# Designing a minibinder against a Bacillota phosphate transport regulator

An isoleucine stood out on the helical surface of this target, a phosphate transport regulator from Bacillota. It lay in the middle of a small hydrophobic patch beside a long, mostly acidic stretch, and two helices of a 74-residue minibinder met over it. All structures and changes in binding described here were predicted by a computational model, and none was measured.

Target sequence: MFFKKKDIFFETIILDVDNLKEAAYLFQEEIHNLHDSEHYAEKIKTLEDKGDGYTHTIMHALNRTFITPLEREDIFGLASKLDDVLDGIEACADRMELYNVKESDDYMKLFAQMIVNSVDEISFAIKLLVQKKMMEMSRHINRINELENEADQLLREAIKTLFEEIDNPILIIKKKDLYEVLESVTDACEDVADLLESLIMRNS

Starting binder sequence: SKAARRRARNERMFKKHYDFLMSIRRELLARAAAGDNSDEARQQRVQIEELLRIARRQYAEQGVADYVARVVAQ

Here is the predicted structure of the unmutated complex.
């Protein structure tokens, strides 16, 4: 890693993505432990608040720093899009508690794993960005896009199965909403990937 | 712009969810009109009204309360 002194922007972005990663893993744990969903939802909400704090730190530093390691709009945009992913994970956790979901199905577990995988790829890409290894980021960006495509396909399959196998319209509503909110997190991850791709194009 | 993009996404998500809930409500009422008044059917009609209330509250709390009100008023 090349740096002689710590950069507040890169340092804070790494903390932000590590916080996001913690939230994704807690959500995956929640999916397998729904008897304790309120506890997980509270923890994930705390991590969302912590992420807001990192965004504030970045905004404050942008006002006080003349020379930045990336375009200012890109620094803010990255923080903003990471916050969108974290907000999405918190929304999923909140929805599980709200609907009093007692047991996850296989689709919910697959979506949770795809979210974790996408956030891991975001983390790898951001760490490469901090190291100025932008050409190595592309494979992670490509993997995030593949995961969103896989999640979209999984959503279509899950909805089809739901309507074919479930007669209870109330259960259909709850599961359909849950699957759609889960899949939407991978859309937010793809937005991060799009920004990272733009960063590569501007800085290569 | 960030706030505008998030607002647009939340509005789209609410509308899609709300329209689906209303379609299910319509089906449950049609079943009631056709004579389906079992305890299960009655419970489902109560539950759909609760789910509609939950959807309105949840999305209003996500910064699109005016949009939610407009959609519900239709």
């Amino acid at each position: 890693m090349f740096f002689k002194k710590k950069d507040i922007f890169f340092e804070t972005i790494i903390l932000d993505v590590d916080n996001l990663k913690e939230a994704a893993y807690l959500f995956q744990e929640e999916i397998h432990n729904l008897h304790d969903s309120e506890h997980y939802a509270e923890k994930i909400k705390t991590l969302e608040d912590k992420g807001d704090g990192y965004t504030h730190t970045i905004m404050h530093a942008l006002n006080r720093t003349f020379i930045t390691p990336l375009e200012r709009e890109d620094i803010f945009g990255l923080a903003s899009k990471l916050d969108d992913v974290l907000d999405g994970i918190e929304a999923c956790a909140d929805r599980m508690e709200l609907y009093n979901v007692k047991e996850s199905d296989d689709y919910m577990k697959l979506f949770a794993q795809m979210i974790v995988n996408s956030v891991d790829e975001i983390s790898f890409a951001i760490k490469l960005l901090v190291q100025k290894k932008m050409m190595e980021m592309s494979r992670h960006i490509n993997r995030i896009n593949e995961l969103e495509n896989e999640a979209d396909q999984l959503l279509r399959e899950a909805i089809k199965t739901l309507f074919e196998e479930i007669d209870n319209p109330i259960l259909i509503i709850k599961k359909k909403d849950l699957y759609e909110v889960l899949e939407s997190v991978t859309d937010a991850c793809e937005d991060v990937a799009d920004l990272l791709e733009s960063l590569i194009m501007r800085n290569s | 712009s960030k706030a505008a993009r998030r607002r647009a996404r939340n509005e789209r998500m609410f509308k899609k969810h709300y329209d689906f809930l209303m379609s299910i409500r319509r089906e449950l009422l049609a079943r009631a009109a056709a004579g389906d008044n079992s305890d299960e059917a009655r419970q489902q009609r109560v539950q759909i009204e609760e789910l509609l209330r939950i959807a309105r509250r949840q999305y209003a709390e996500q910064g699109v309360a005016d949009y939610v009100a407009r959609v519900v008023a239709q």

That isoleucine was target I173, covered by binder F20, L21 and I24 from helix 1 and L51 from helix 2. Binder Q44 and Q47 rested against nearby target I170. On the polar side, binder K16 and R5 formed salt bridges with target E180 and D191, respectively, and binder Q58 hydrogen-bonded to target R95.

## 1. Candidate M13Y

Replacing binder M13 with tyrosine left predicted affinity about the same. The methionine, in helix 1, only grazed target V181 and S184, and the tyrosine found no lasting partner. A larger aromatic side chain apparently had little to offer here, so methionine stayed.

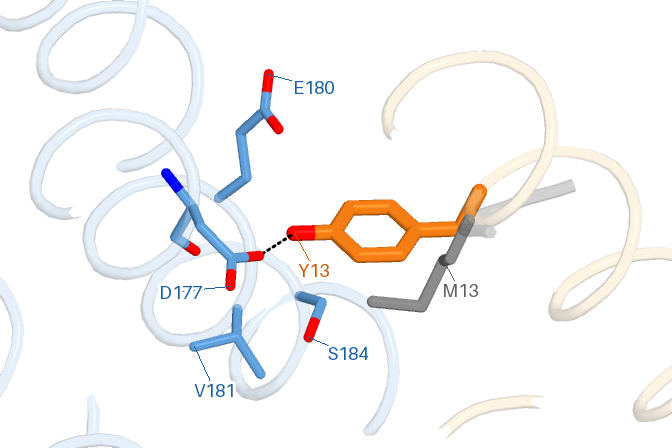
M13Y is shown with the old side chain in gray, the new one in orange, and target D177, E180, V181 and S184 in blue. Throughout, dashed lines are the polar contacts of just the one model drawn; only those that persist from model to model count as bonds in the text.

## 2. Candidate Q43E

Q43E, in binder helix 2, made no appreciable difference to predicted affinity. Neither glutamine nor glutamate held a contact with the target, so the added negative charge presumably had nothing to act on. The replacement was not kept.

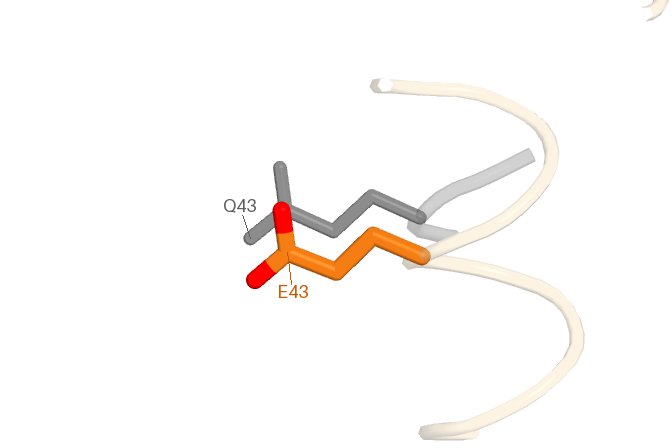
Q43E is shown with no target residue close enough to be drawn.

## 3. Candidate D36E

Predicted affinity was essentially unchanged by D36E, in a binder loop. The replacement preserved the charge and added a methylene group, but neither acid engaged the target. The starting sequence remained the best design so far.

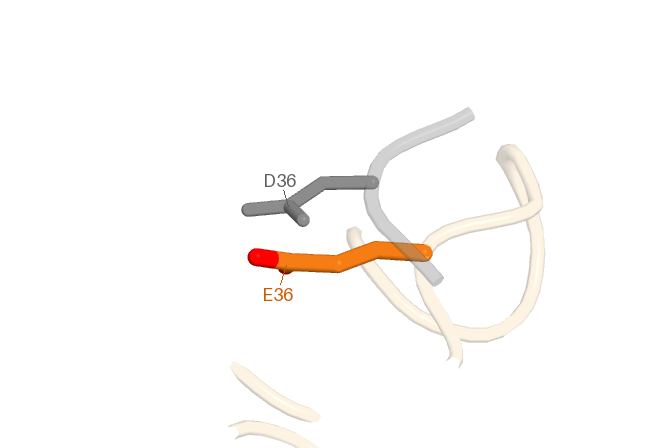
The view of D36E has no target residue within drawing range.

## 4. Candidate Y59Q

With Y59Q in binder helix 2, predicted affinity stayed roughly level. Neither side chain made a persistent target contact. Elsewhere, binder Q44 gained a hydrogen bond to target N168, while binder Q58 stopped packing against target R95. These changes may have offset each other, and tyrosine was retained.

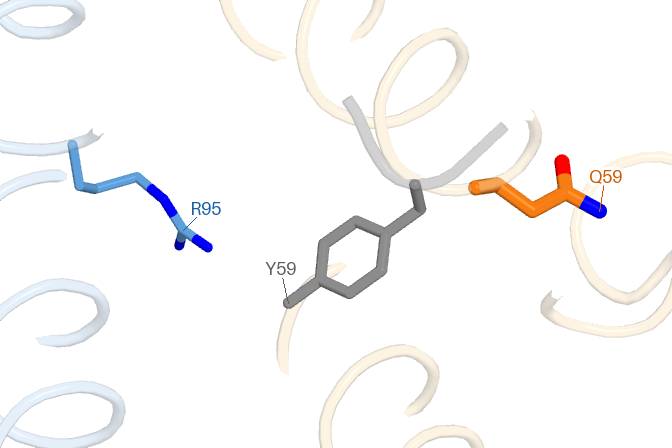
Y59Q appears beside target R95.

## 5. Candidate R56I

R56I, also in binder helix 2, was neutral for predicted affinity. It exchanged a long, positive side chain for a branched hydrophobic one, but neither had a stable partner on the target. That probably explained the lack of response, and arginine stayed.

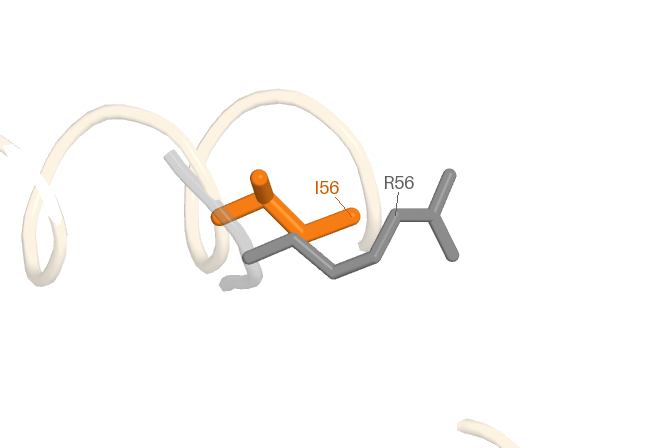
R56I is pictured without target residues, as none lay near enough.

## 6. Candidate Q62L with Y67F

Q62L in binder helix 2 and Y67F in helix 3 together produced neither a predicted gain nor a predicted loss. Both removed polar groups at positions that were out of regular contact with the target before and after. Extra hydrophobicity away from the interface seemed to offer nothing, and neither replacement was carried forward.

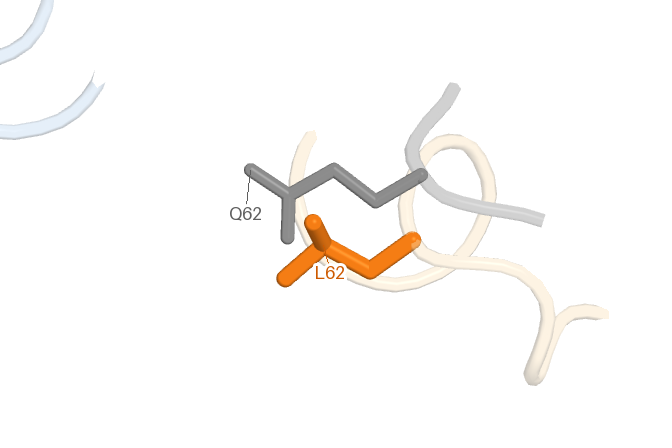
Q62L is shown with no target residue near enough to include.

## 7. Candidate L51Y

Predicted affinity fell sharply with L51Y in binder helix 2. The leucine had nestled among target Y99, I170, I173 and K174, where a compact nonpolar side chain could meet both the hydrophobic residues and the lysine's carbon chain.

With tyrosine, the binder could not be placed reliably on the target, so the new contacts were unknown. A reasonable inference is that the longer, rigid ring and its hydroxyl did not fit the space. Leucine was retained.

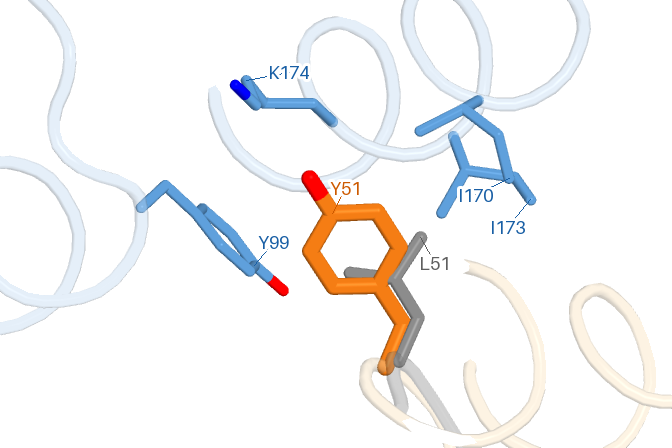
L51Y is shown among target Y99, I170, I173 and K174.

## 8. Candidate R9Y with Q44L

Combining R9Y in binder helix 1 with Q44L in helix 2 was expected to reduce affinity greatly. Binder R9 had brushed target S184 and A188, and binder Q44 had rested on target P169 and I170. The new complex was too uncertain for its contacts to be read.

Removing a positive charge near an acidic surface could have hurt, as could losing a polar amide at the rim of the hydrophobic patch. Neither replacement was tested alone, so the cause stayed open, and both were dropped.

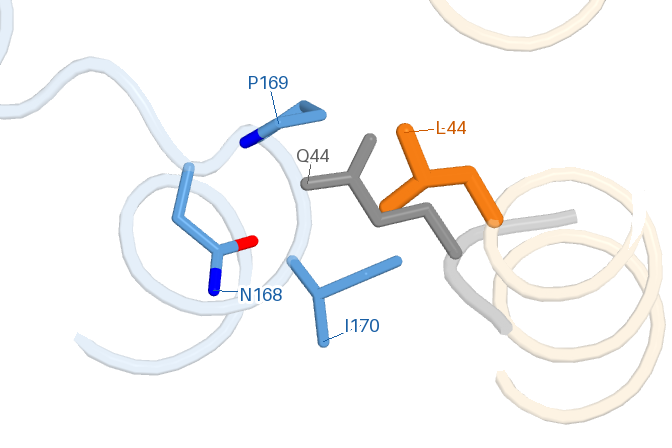
Q44L appears with target N168, P169 and I170.

## 9. Candidate I24T with Q47E

Predicted affinity rose when I24T in binder helix 1 was paired with Q47E in helix 2. Binder I24 had touched target P169 and I173, and the smaller threonine kept only the I173 contact. Binder E47 lay against target I170, as the glutamine had, and added a salt bridge to target K174. Nearby, binder Q44 gained a hydrogen bond to target N168, and binder I48 settled against target I170.

The new charge pair was a plausible contributor, but the effects of the replacements could not be separated. Both were carried forward in the best design so far.

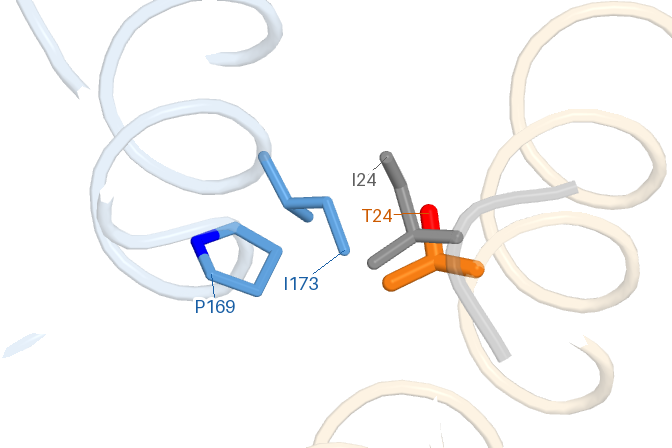
I24T is shown next to target P169 and I173.

## 10. Candidate R6Q with H17K

R6Q in the binder's N-terminal loop, together with H17K in helix 1, gave a predicted loss of affinity. Binder R6 had formed a salt bridge with target D84, and glutamine supplied no contact in its place. Binder H17 had leaned on target D177. The lysine formed a salt bridge with that aspartate but also brought its positive charge close to target R95.

The binder shifted as well. Its T24 reached target P169, but its K16 lost the salt bridge to target E180, and its F20 came away from target I172 and K176. The new salt bridge apparently could not pay for these disruptions, though neither replacement could be blamed individually. Both were discarded.

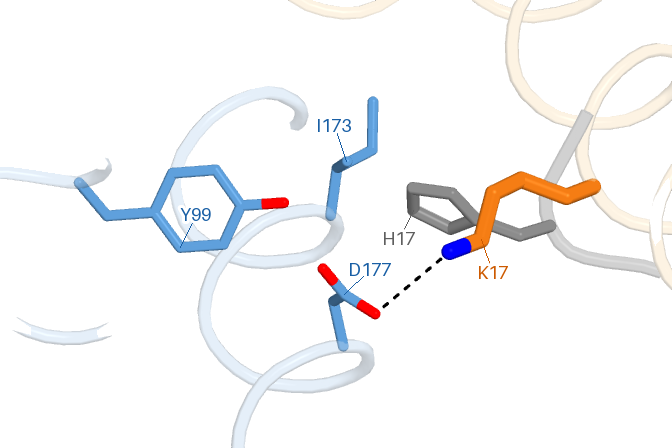
H17K is pictured with target Y99, I173 and D177.

## 11. Candidate A8P

A8P, near the start of binder helix 1, was expected to enhance affinity. Neither alanine nor proline held a target contact, but binder K2 now lay against target D87, and binder Q58 against target L98.

Proline restricts the backbone and is often tolerated in a helix's first turn, so it may have helped orient the neighboring basic segment toward the target's acids. It joined T24 and E47 in the best design so far.

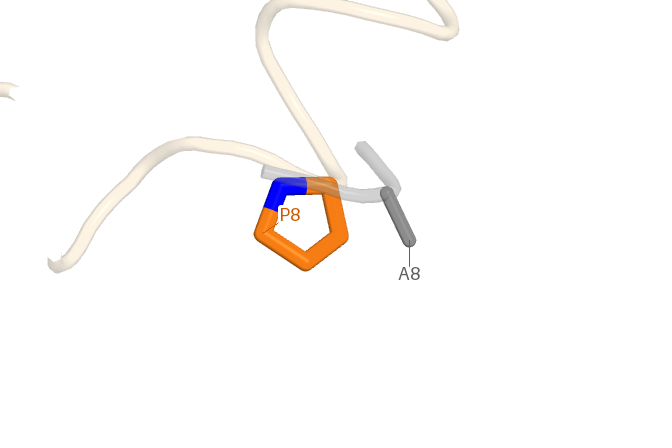
A8P is shown with no target residue in drawing range.

## 12. Candidate A55D

Predicted affinity was lower with A55D in binder helix 2. Neither residue made a sustained target contact. Elsewhere, binder K2 lost its packing against target D87 and binder M13 its packing against target S184, although a close approach between like charges, binder K16 and target K176, also disappeared.

Contacts at the position itself did not explain the result. Aspartate favors helices less than alanine does, which could have mattered. Alanine stayed.

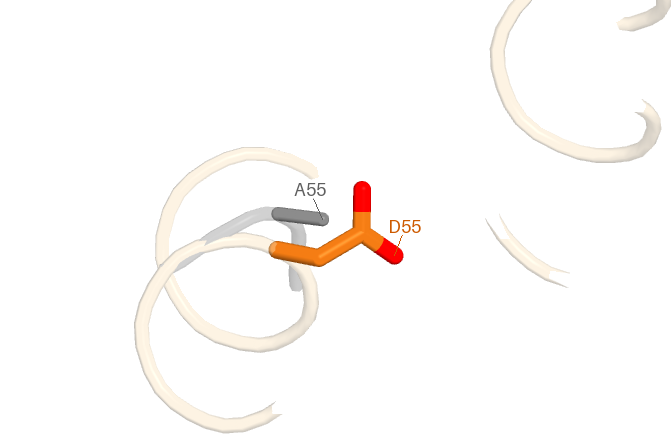
The close-up of A55D includes no target residue, as none was close enough.

## 13. Candidate I48L

I48L in binder helix 2 brought a large predicted gain in affinity. The isoleucine had sat against target I170, whereas leucine only skimmed target I170 and I173. Farther away, binder R9 gained packing against target D187 and A188, and binder M13 against target E180, while binder R6 lost its packing against target D84.

The light local contacts did not account for so large an effect. Leucine branches farther from the backbone and suits helices better, so it may have let the whole binder seat more favorably. The replacement was carried forward.

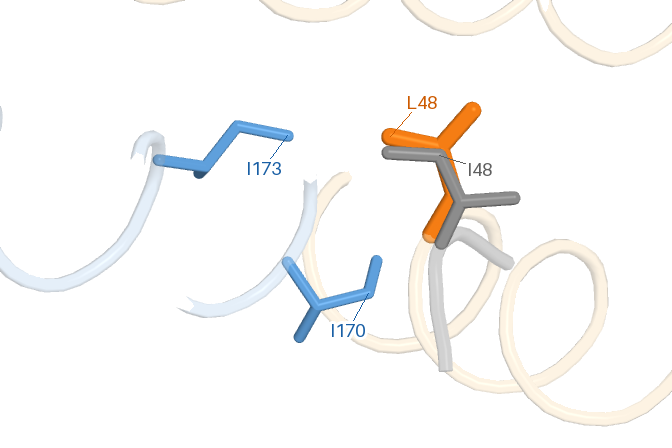
I48L appears alongside target I170 and I173.

## 14. Candidate E47D

Predicted affinity fell with E47D in binder helix 2. Both acids touched target I170. The earlier salt bridge to target K174 was already absent from the best design so far, so its loss was not the explanation.

Binder R6 gained packing against target D84 and a salt bridge to target D87. However, binder R9 lost its salt bridge to target D187, and binder Q58 and Y59 lost their hydrogen bonds to target R95. The shorter, less helix-friendly aspartate may have altered how helix 2 sat. Glutamate was retained.

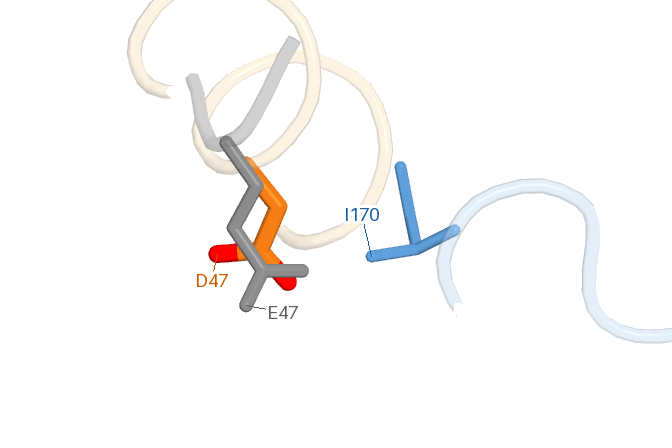
E47D is shown beside target I170.

## 15. Candidate Y59Q

Y59Q, now made in the binder carrying A8P, I24T, Q47E and I48L, was expected to reduce affinity. In this background the tyrosine hydrogen-bonded to target R95, while glutamine made no lasting contact. Binder R5 also lost a hydrogen bond to the backbone of target S80 and a salt bridge to target D84, which paired with binder R6 instead. Binder R9 came away from target A188.

The same replacement had been neutral in candidate 4, when the tyrosine had no steady partner. Its cost therefore seemed to depend on the surrounding interface, and tyrosine stayed.

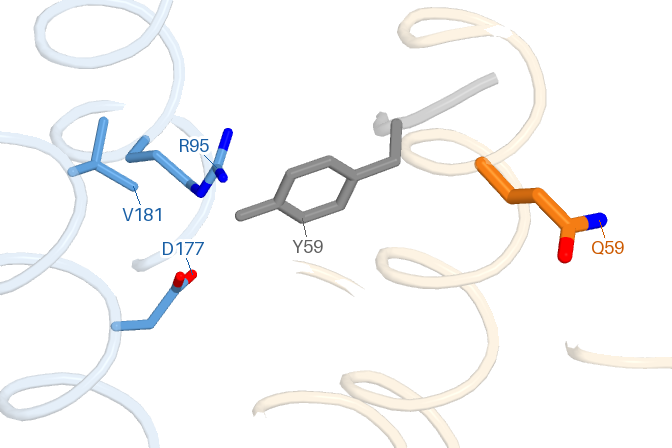
Y59Q is pictured with target R95, D177 and V181.

## The best design and what the target wants

Candidate 13 was the best design overall. It carried A8P, I24T, Q47E and I48L, its modelled interface was confident, and its predicted affinity was much higher than that of the starting binder.

Final binder sequence: SKAARRRPRNERMFKKHYDFLMSTRRELLARAAAGDNSDEARQQRVELEELLRIARRQYAEQGVADYVARVVAQ

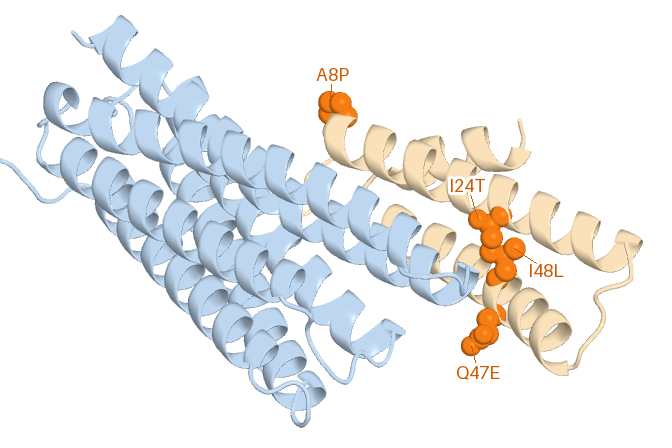
The final complex is shown with the target in pale blue, the binder in pale orange, and side chains that differ from the start as orange spheres.

The predictions favored a snug hydrophobic center, with binder F20, L21 and L51 over target I173 and its neighbors. At the rim, they favored binder T24 and E47 as a pair, with Q44 retained against target P169 and I170. Proline at binder position 8 and leucine at 48 were also preferred, probably for their effects on shape and seating.

Beyond that center, the favored design met the target's acids with positive side chains. Binder K2 paired with target E48 and D87, binder R5 with target D84, binder R9 with target D187 and D191, and binder K16 with target E180. Binder M13 and H17 added packing, while binder Q58 and Y59 offered hydrogen-bonding groups to target R95. Most of these roles rested on modelled contacts rather than isolated replacements.

The predictions argued against a bulky tyrosine at binder position 51, aspartate at 47 or 55, and glutamine at 59 once the tyrosine there had a partner. They also disfavored R9Y with Q44L and R6Q with H17K, each of which removed an arginine near the target's acidic surface.